User: How does a minibinder grip an exposed strand edge where small hydrophobic side chains sit among acidic ones? The target is a lipoyl-binding domain-containing protein from Pirellulaceae.

Target: MPHVPLLLADLDLGDIPVLACSWLADQGSRVVEGDRLLEVVAGEVSVDLAAPASGRLVQRCVGPEEPLAIGQVLAVILTGDELS

Starting binder: MSELEKDFSILLREILKVFRSSKDKKEMIKEIRRLIKEFNEKYGANIRLLYDPKENFYIRFRIDENGKEIMDELIRLIKQ

Predicted complex (target, then binder):
């Protein structure tokens, strides 16, 4: 319950491979739901993926240029340990 | 004004026309991707359509060399 994963949703961009590009937050940092965490790219489109919950970004699971699959865990947020 | 700068201005205007006139997000994205691809191929550029979780749309003009960012410009697309 206190851990919320960021999963790669279907971005509906066809068969173009989706790659991790840039992390927009540091591992261990506090984030707010909706903060931009990871830029992914598919050809001429990039999408900033958002924090699924407020908390601490405890795990960044992928590296730059890594090919990604739908449903893959990209990050883990520890909730319930917010600004306490 | 260089040919690239003129064509970039034209690209932005065409993208904005598509963004404002499209009724379907998938078709909008598809057409904008086509316009950007043609520009990138012509100039060796790395322009991208970016959208964020709130579905705000941007044009990102980014130049990297050897994994190091050299230029990063971001232009937000606005209805009306």
């Amino acid at each position: 319950m206190p851990h919320v994963p960021l999963l790669l949703a279907d971005l509906d961009l066809g068969d173009i491979p989706v790659l991790a590009c840039s992390w927009l937050a540091d591992q261990g940092s506090r984030v707010v739901e909706g903060d931009r965490l990871l830029e992914v790219v598919a050809g001429e489109v990039s999408v900033d993926l958002a924090a699924p919950a407020s908390g601490r970004l405890v795990q960044r699971c992928v590296g730059p240029e890594e090919p990604l699959a739908i449903g893959q865990v990209l990050a883990v947020i520890l909730t319930g340990d917010e600004l306490s | 004004m260089s040919e690239l700068e003129k064509d970039f201005s034209i690209l932005l205007r065409e993208i904005l026309k598509v963004f404002r006139s499209s009724k379907d997000k998938k078709e909008m994205i598809k057409e904008i991707r086509r316009l950007i691809k043609e520009f990138n191929e012509k100039y060796g550029a790395n322009i991208r359509l970016l959208y964020d979780p709130k579905e705000n749309f941007y044009i990102r003009f980014r130049i990297d060399e050897n994994g190091k960012e050299i230029m990063d410009e971001l232009i937000r697309l606005i209805k009306q």

Expert: It has to make up for the water it displaces from backbone and charged groups. The starting binder pairs its first strand with target Glu44, Ser46 and Asp48, while its second helix forms salt bridges to target Asp12 and Glu44. All structures and outcomes here are computed predictions, judged at the interface, rather than measurements.

User: What do the binder changes Ile47Val, Leu50Val and Tyr51Ile do?

Expert: Ile47 grazes target Glu44, and Leu50 grazes target Ser46 and Asp48. Tyr51 pairs its backbone with those last two and rests on target Val47. Predicted binding is much stronger, and this design becomes the template for further changes. Ile51 keeps the pairing and touches both target Val45 and Val47. Its branched, strand-favoring side chain may suit these valines, though no change is tested alone.

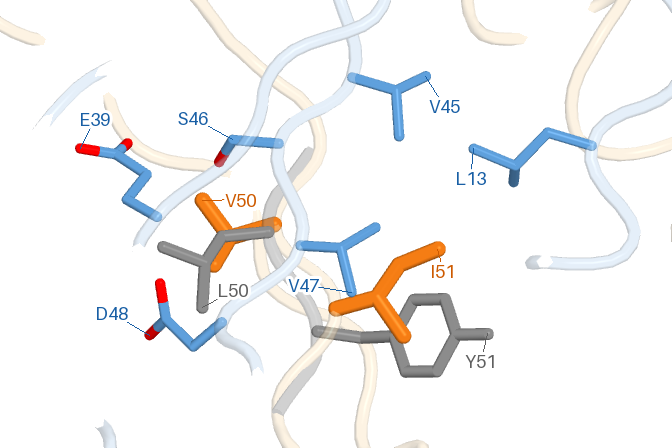
Tyr51Ile and Leu50Val near target Val45 to Asp48, with old side chains gray, new ones orange and target residues blue. Here and below, any dashes link polar atoms that lie close in one sampled model; some don't hold up in repeat predictions, and the text doesn't count them.

User: What about Ile29Arg, Leu49Lys and Ile51Asn?

Expert: Helix residue Ile29 brushes target Leu13 and Val45, while strand residues Leu49 and Ile51 cover the target valines. Computed binding goes down sharply. No reliable complex emerges, plausibly because polar groups replace a hydrophobic patch.

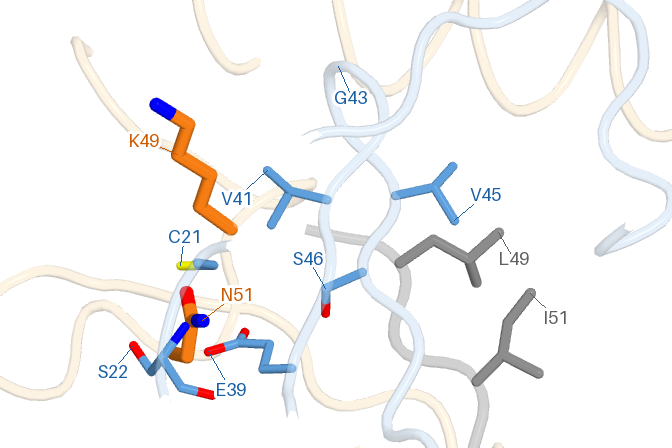
Ile51Asn and Leu49Lys, overlaid on the template's pose, near target Val45 and Ser46.

User: And Arg33His, Leu49Ile and Asp52Glu?

Expert: On the helix, Arg33 lies against target Ile16 and Val45 and pairs with Glu44's charge. Binder Leu49 touches target Val45, and Asp52 skims target Asp48. This design is inferior by the score. Ile49 keeps its contacts, but His33 trades the salt bridge for a hydrogen bond. Glu52 bridges to target Arg36 while nearing the like-charged Asp48. The lost bridge or this repulsion could be responsible.

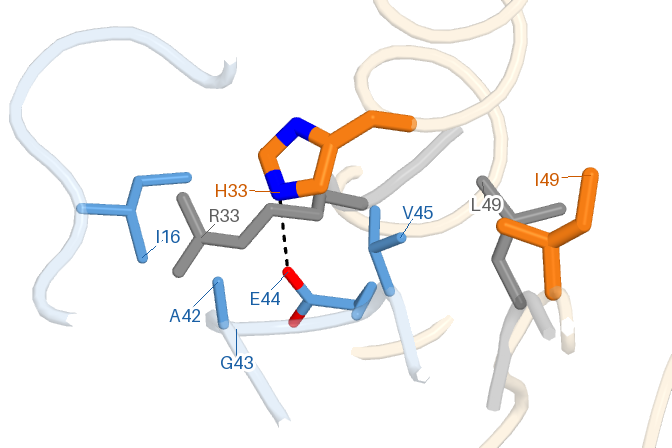
Arg33His and Leu49Ile beside target Ile16, Glu44 and Val45.

User: How do Lys26Leu, Leu49Phe and Pro53Asp fare?

Expert: Helix residue Lys26 forms a salt bridge with target Asp12, Leu49 meets target Val45, and loop residue Pro53 sits against target Arg36, Asp48 and Ala50. They are predicted to diminish binding greatly. Phe49 preserves its contacts, but Leu26 shifts to target Leu13 and Asp53 retains only target Ala50. Both losses probably matter.

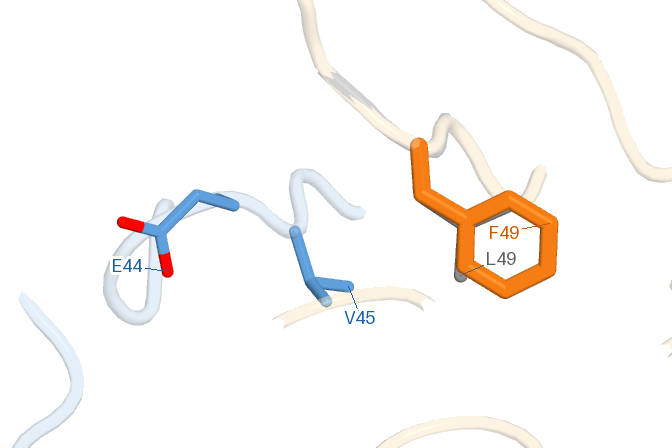
Leu49Phe beside target Glu44 and Val45.

User: What happens with Ile36Val, Arg48Ala and Ile51Thr?

Expert: Ile36 on the helix and Arg48 on the strand both contact target Glu44, and Ile51 covers the target valines. Predicted binding is far weaker, with no dependable placement. Smaller side chains may leave too little packing.

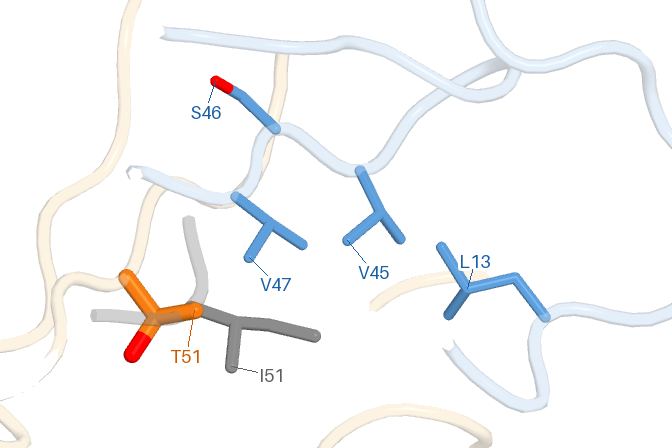
Ile51Thr near target Leu13, Val45 and Val47.

User: And Ile29Lys, Ile36Tyr and Lys37Asn?

Expert: Ile29 lightly touches target Leu13 and Val45, while its helix neighbors Ile36 and Lys37 press on target Glu44. Computed binding goes down steeply. The arrangement is uncertain, but charge near hydrophobic residues or crowding by tyrosine could contribute.

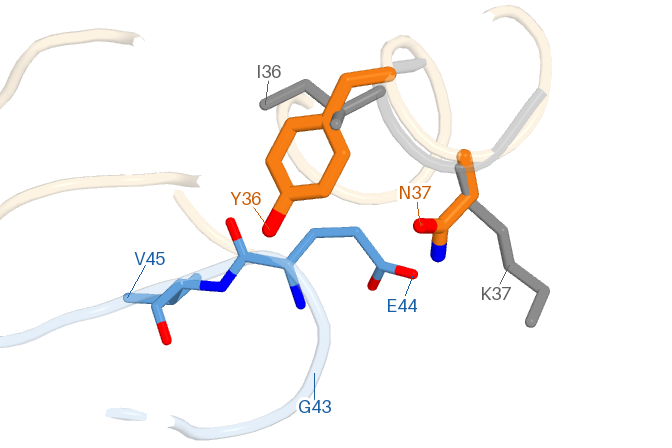
Ile36Tyr and Lys37Asn, overlaid on the template's pose, near target Glu44.

User: What does Lys26Glu do alone?

Expert: Lys26 pairs with the charge of target Asp12. The reversal is predicted to diminish binding. Glu26 puts one carboxylate near another, so repulsion likely replaces attraction.

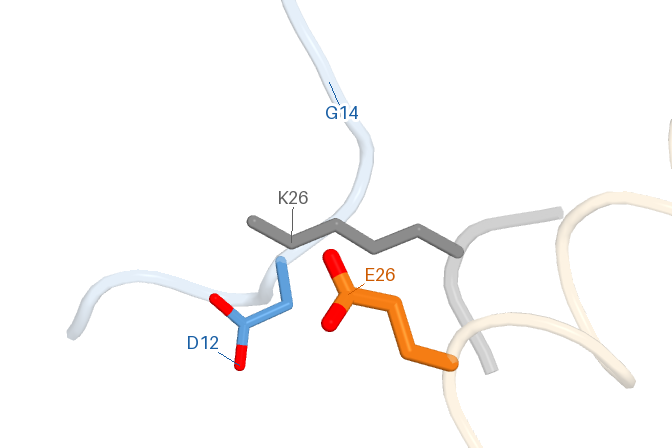
Lys26Glu beside target Asp12 and Gly14.

User: What about Lys25Glu, Ile51Val and Pro53Met?

Expert: Helix residue Lys25 has no lasting contact, Ile51 spans the target valines, and Pro53 meets target Arg36, Asp48 and Ala50. By the score, this design is far inferior. It has no trustworthy pose, perhaps because it adds an acid near an acidic target and trims the strand's packing.

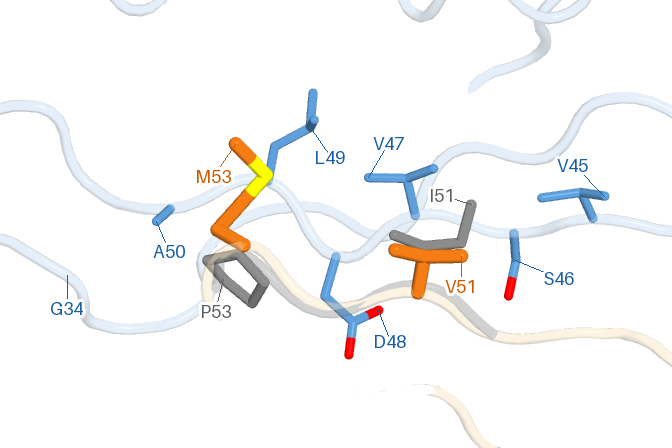
Pro53Met and Ile51Val near target Val47, Asp48 and Ala50.

User: And Arg48Gln, Asp52Glu and Pro53Lys?

Expert: Arg48 rests on target Glu44, Asp52 grazes target Asp48, and Pro53 occupies the patch around target Arg36. Predicted binding is much weaker. No clear complex forms to explain why, though Lys53 might repel target Arg36.

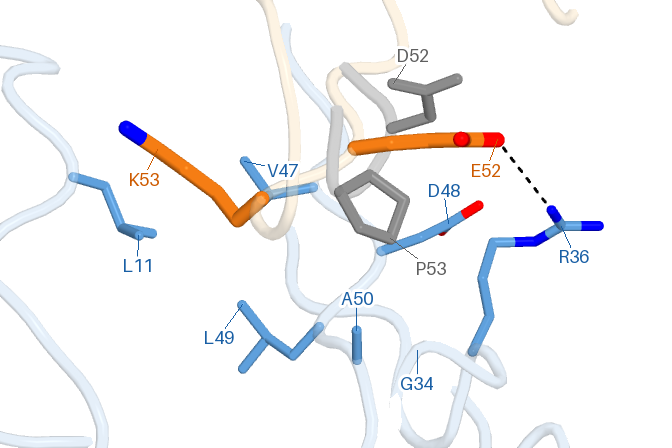
Pro53Lys and Asp52Glu near target Arg36, Asp48 and Ala50.

User: How does Leu49Arg fare by itself?

Expert: Leu49 makes backbone hydrogen bonds with target Glu44 and Ser46 and leans on target Val45. Computed binding goes down heavily, and the binder finds no reliable position. Even on an acidic target, this spot appears to need a nonpolar side chain, since burying a charge is costly.

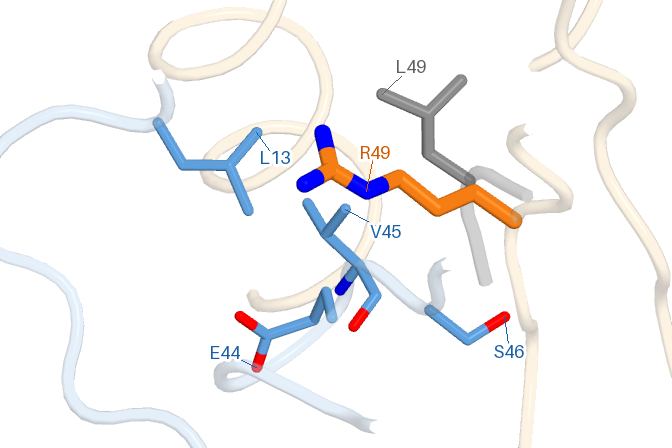
Leu49Arg, overlaid on the template's pose, near target Leu13 and Val45.

User: What of Ile29Met, Leu49Ile and Pro53Leu?

Expert: Ile29 skims target Leu13 and Val45, Leu49 contacts target Val45, and Pro53 touches target Arg36, Asp48 and Ala50. Together they are predicted to diminish binding substantially. Ile49 holds its contacts, but Met29 only grazes target Val45 and Leu53 keeps only target Ala50. Packing also disappears between Lys26 and target Asp12, and between Ile51 and target Val47. Despite new contacts from Arg48 and Val50, the binder seems to settle into a poorer fit.

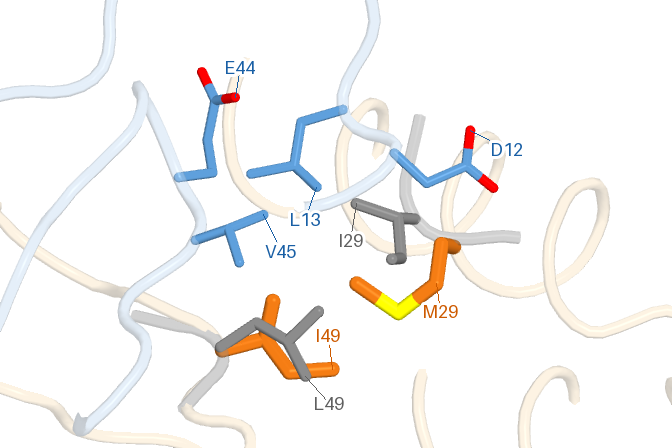
Leu49Ile and Ile29Met near target Leu13 and Val45.

User: And Ile29Ala, Val50Glu and Ile51Phe?

Expert: Ile29 brushes target Leu13 and Val45, Val50 brushes target Ser46 and Asp48, and Ile51 covers the target valines. The design is greatly inferior by the score, with its placement unresolved. Glu50 may repel target Asp48. The ring alone is hard to blame, since the starting binder accommodates Tyr51.

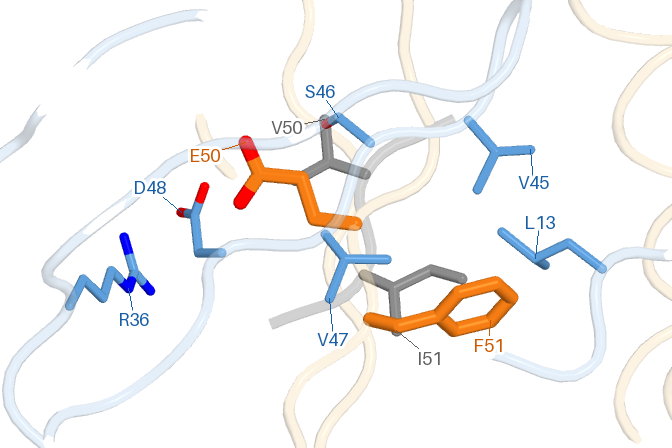
Ile51Phe and Val50Glu near target Val45, Val47 and Asp48.

User: What does Lys26Arg do?

Expert: Lys26 lies against target Asp12 in a salt bridge. Predicted binding is essentially unchanged, so the template keeps lysine. Arg26 makes the same bridge, suggesting that either positive group serves.

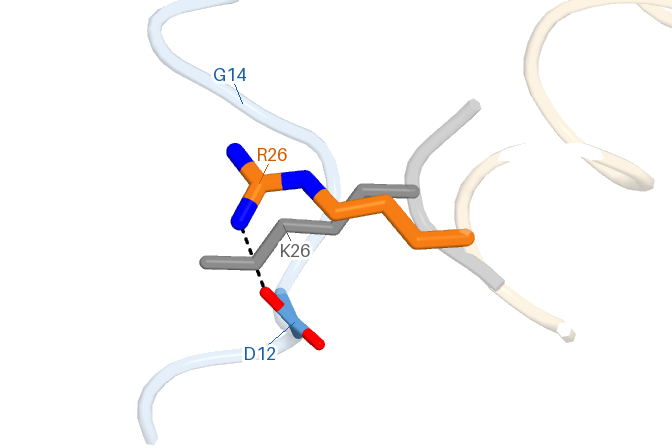
Lys26Arg beside target Asp12 and Gly14.

User: How about Lys25His, Arg33Asn and Ile36Lys?

Expert: Lys25 has no steady partner, Arg33 touches target Ile16 and Val45 and bridges to target Glu44, and Ile36 meets that same glutamate. Computed binding goes down a long way. The pose is unreliable, and losing arginine's reach and charge is one possible cause.

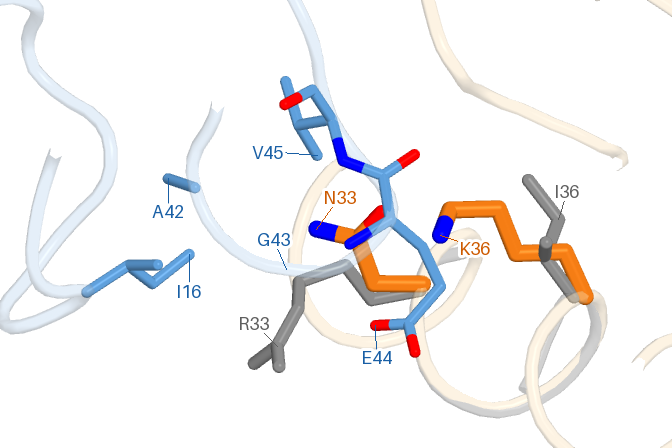
Arg33Asn and Ile36Lys, overlaid on the template's pose, near target Ile16 and Glu44.

User: And Lys25Arg?

Expert: Lys25 makes no consistent contact with the target. The change is predicted to boost binding and joins the template. Arg25 just reaches target Leu11 and Asp12. Its longer side chain may offer that loop hydrogen bonds, though such light contact is a thin explanation.

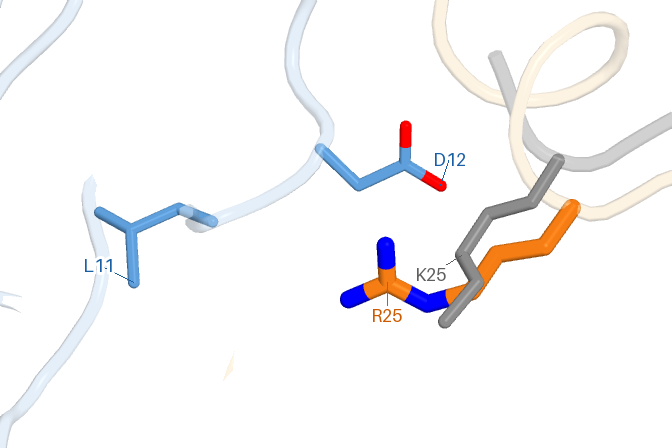
Lys25Arg beside target Leu11 and Asp12.

User: What happens with Lys37Tyr, Leu49Tyr and Ile51Asn?

Expert: Lys37 contacts target Glu44, while Leu49 and Ile51 pair with the target strand and cover its valines. Predicted binding is far weaker. There is no convincing complex, possibly because bulk at binder position 49 and polarity at 51 disrupt the packing.

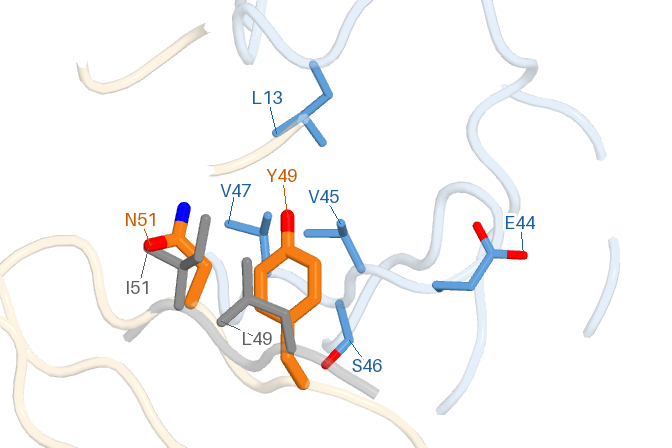
Ile51Asn and Leu49Tyr, overlaid on the template's pose, near target Val45 and Val47.

User: And Lys26Arg, Arg48Met and Pro53Val?

Expert: In this template Lys26 only grazes target Asp12. Arg48 touches target Glu44, and Pro53 meets target Arg36, Asp48 and Ala50. Computed binding goes up, and all three changes carry forward. Arg26 bridges to target Asp12 and touches Gly14, Met48 lies along target Glu44, Val45 and Ser46, and Val53 keeps proline's partners. Broader packing may explain the gain, but no single change can be credited.

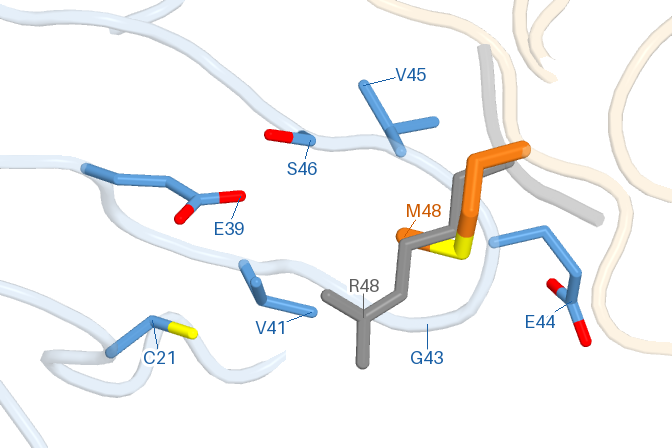
Arg48Met near target Val41, Glu44, Val45 and Ser46.

User: What about Lys23Ser?

Expert: Lys23 sits in a loop without a stable target contact. Computed binding stays about level, and the template is retained. Ser23 has no partner either, which probably explains this, although Met48 picks up a contact with target Val41.

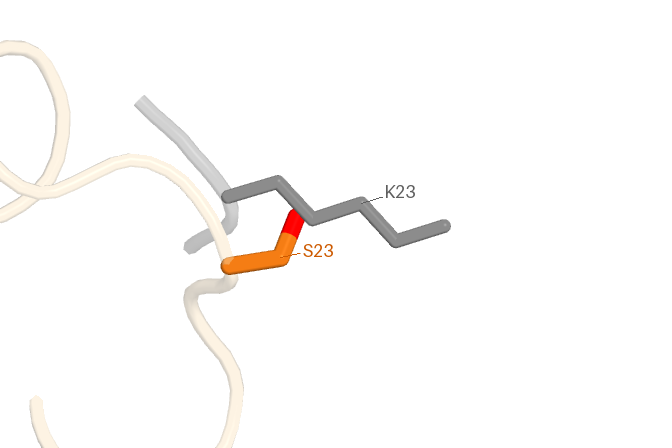
Lys23Ser, with no target residue close enough to draw.

User: Which design is best overall?

Expert: The one carrying Lys25Arg, Lys26Arg, Ile47Val, Arg48Met, Leu50Val, Tyr51Ile and Pro53Val. Its predicted binding is much stronger than the starting binder's, and its interface is modelled with confidence.

Final binder: MSELEKDFSILLREILKVFRSSKDRREMIKEIRRLIKEFNEKYGANVMLVIDVKENFYIRFRIDENGKEIMDELIRLIKQ

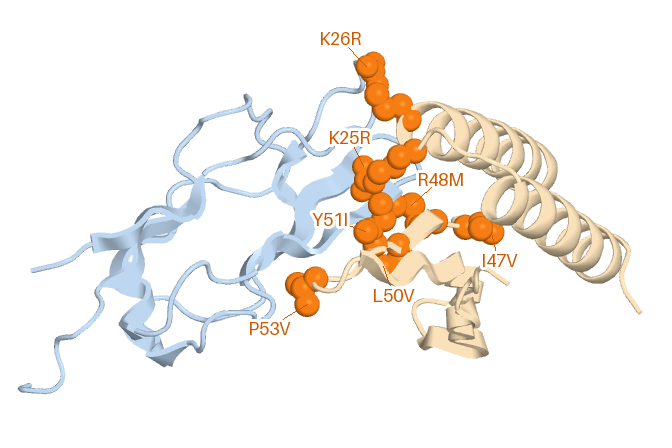
The final complex, with the target pale blue, the binder pale orange and side chains that differ from the start as orange spheres.

User: So what does this target want from a binder?

Expert: The predictions favor a strand that pairs with target Glu44, Ser46 and Asp48, with nonpolar Leu49 and Ile51 covering the target valines. Beside them, methionine fits binder position 48, and compact proline or valine at 53 keeps contact with target Arg36, Asp48 and Ala50.

On the helix, they favor Arg25, which in the final model hydrogen-bonds to the backbone of target Leu11 and Asp12, and a positive residue at 26 facing that aspartate. Arg33 bridges to target Glu44, Ile36 and Lys37 rest against it, and Ile29 meets target Leu13.

They most clearly disfavor arginine at binder position 49 and glutamate at 26. Polar residues at 51, charges at 29 and shorter replacements for Arg33 also look unfavorable, though that evidence comes only from combined changes.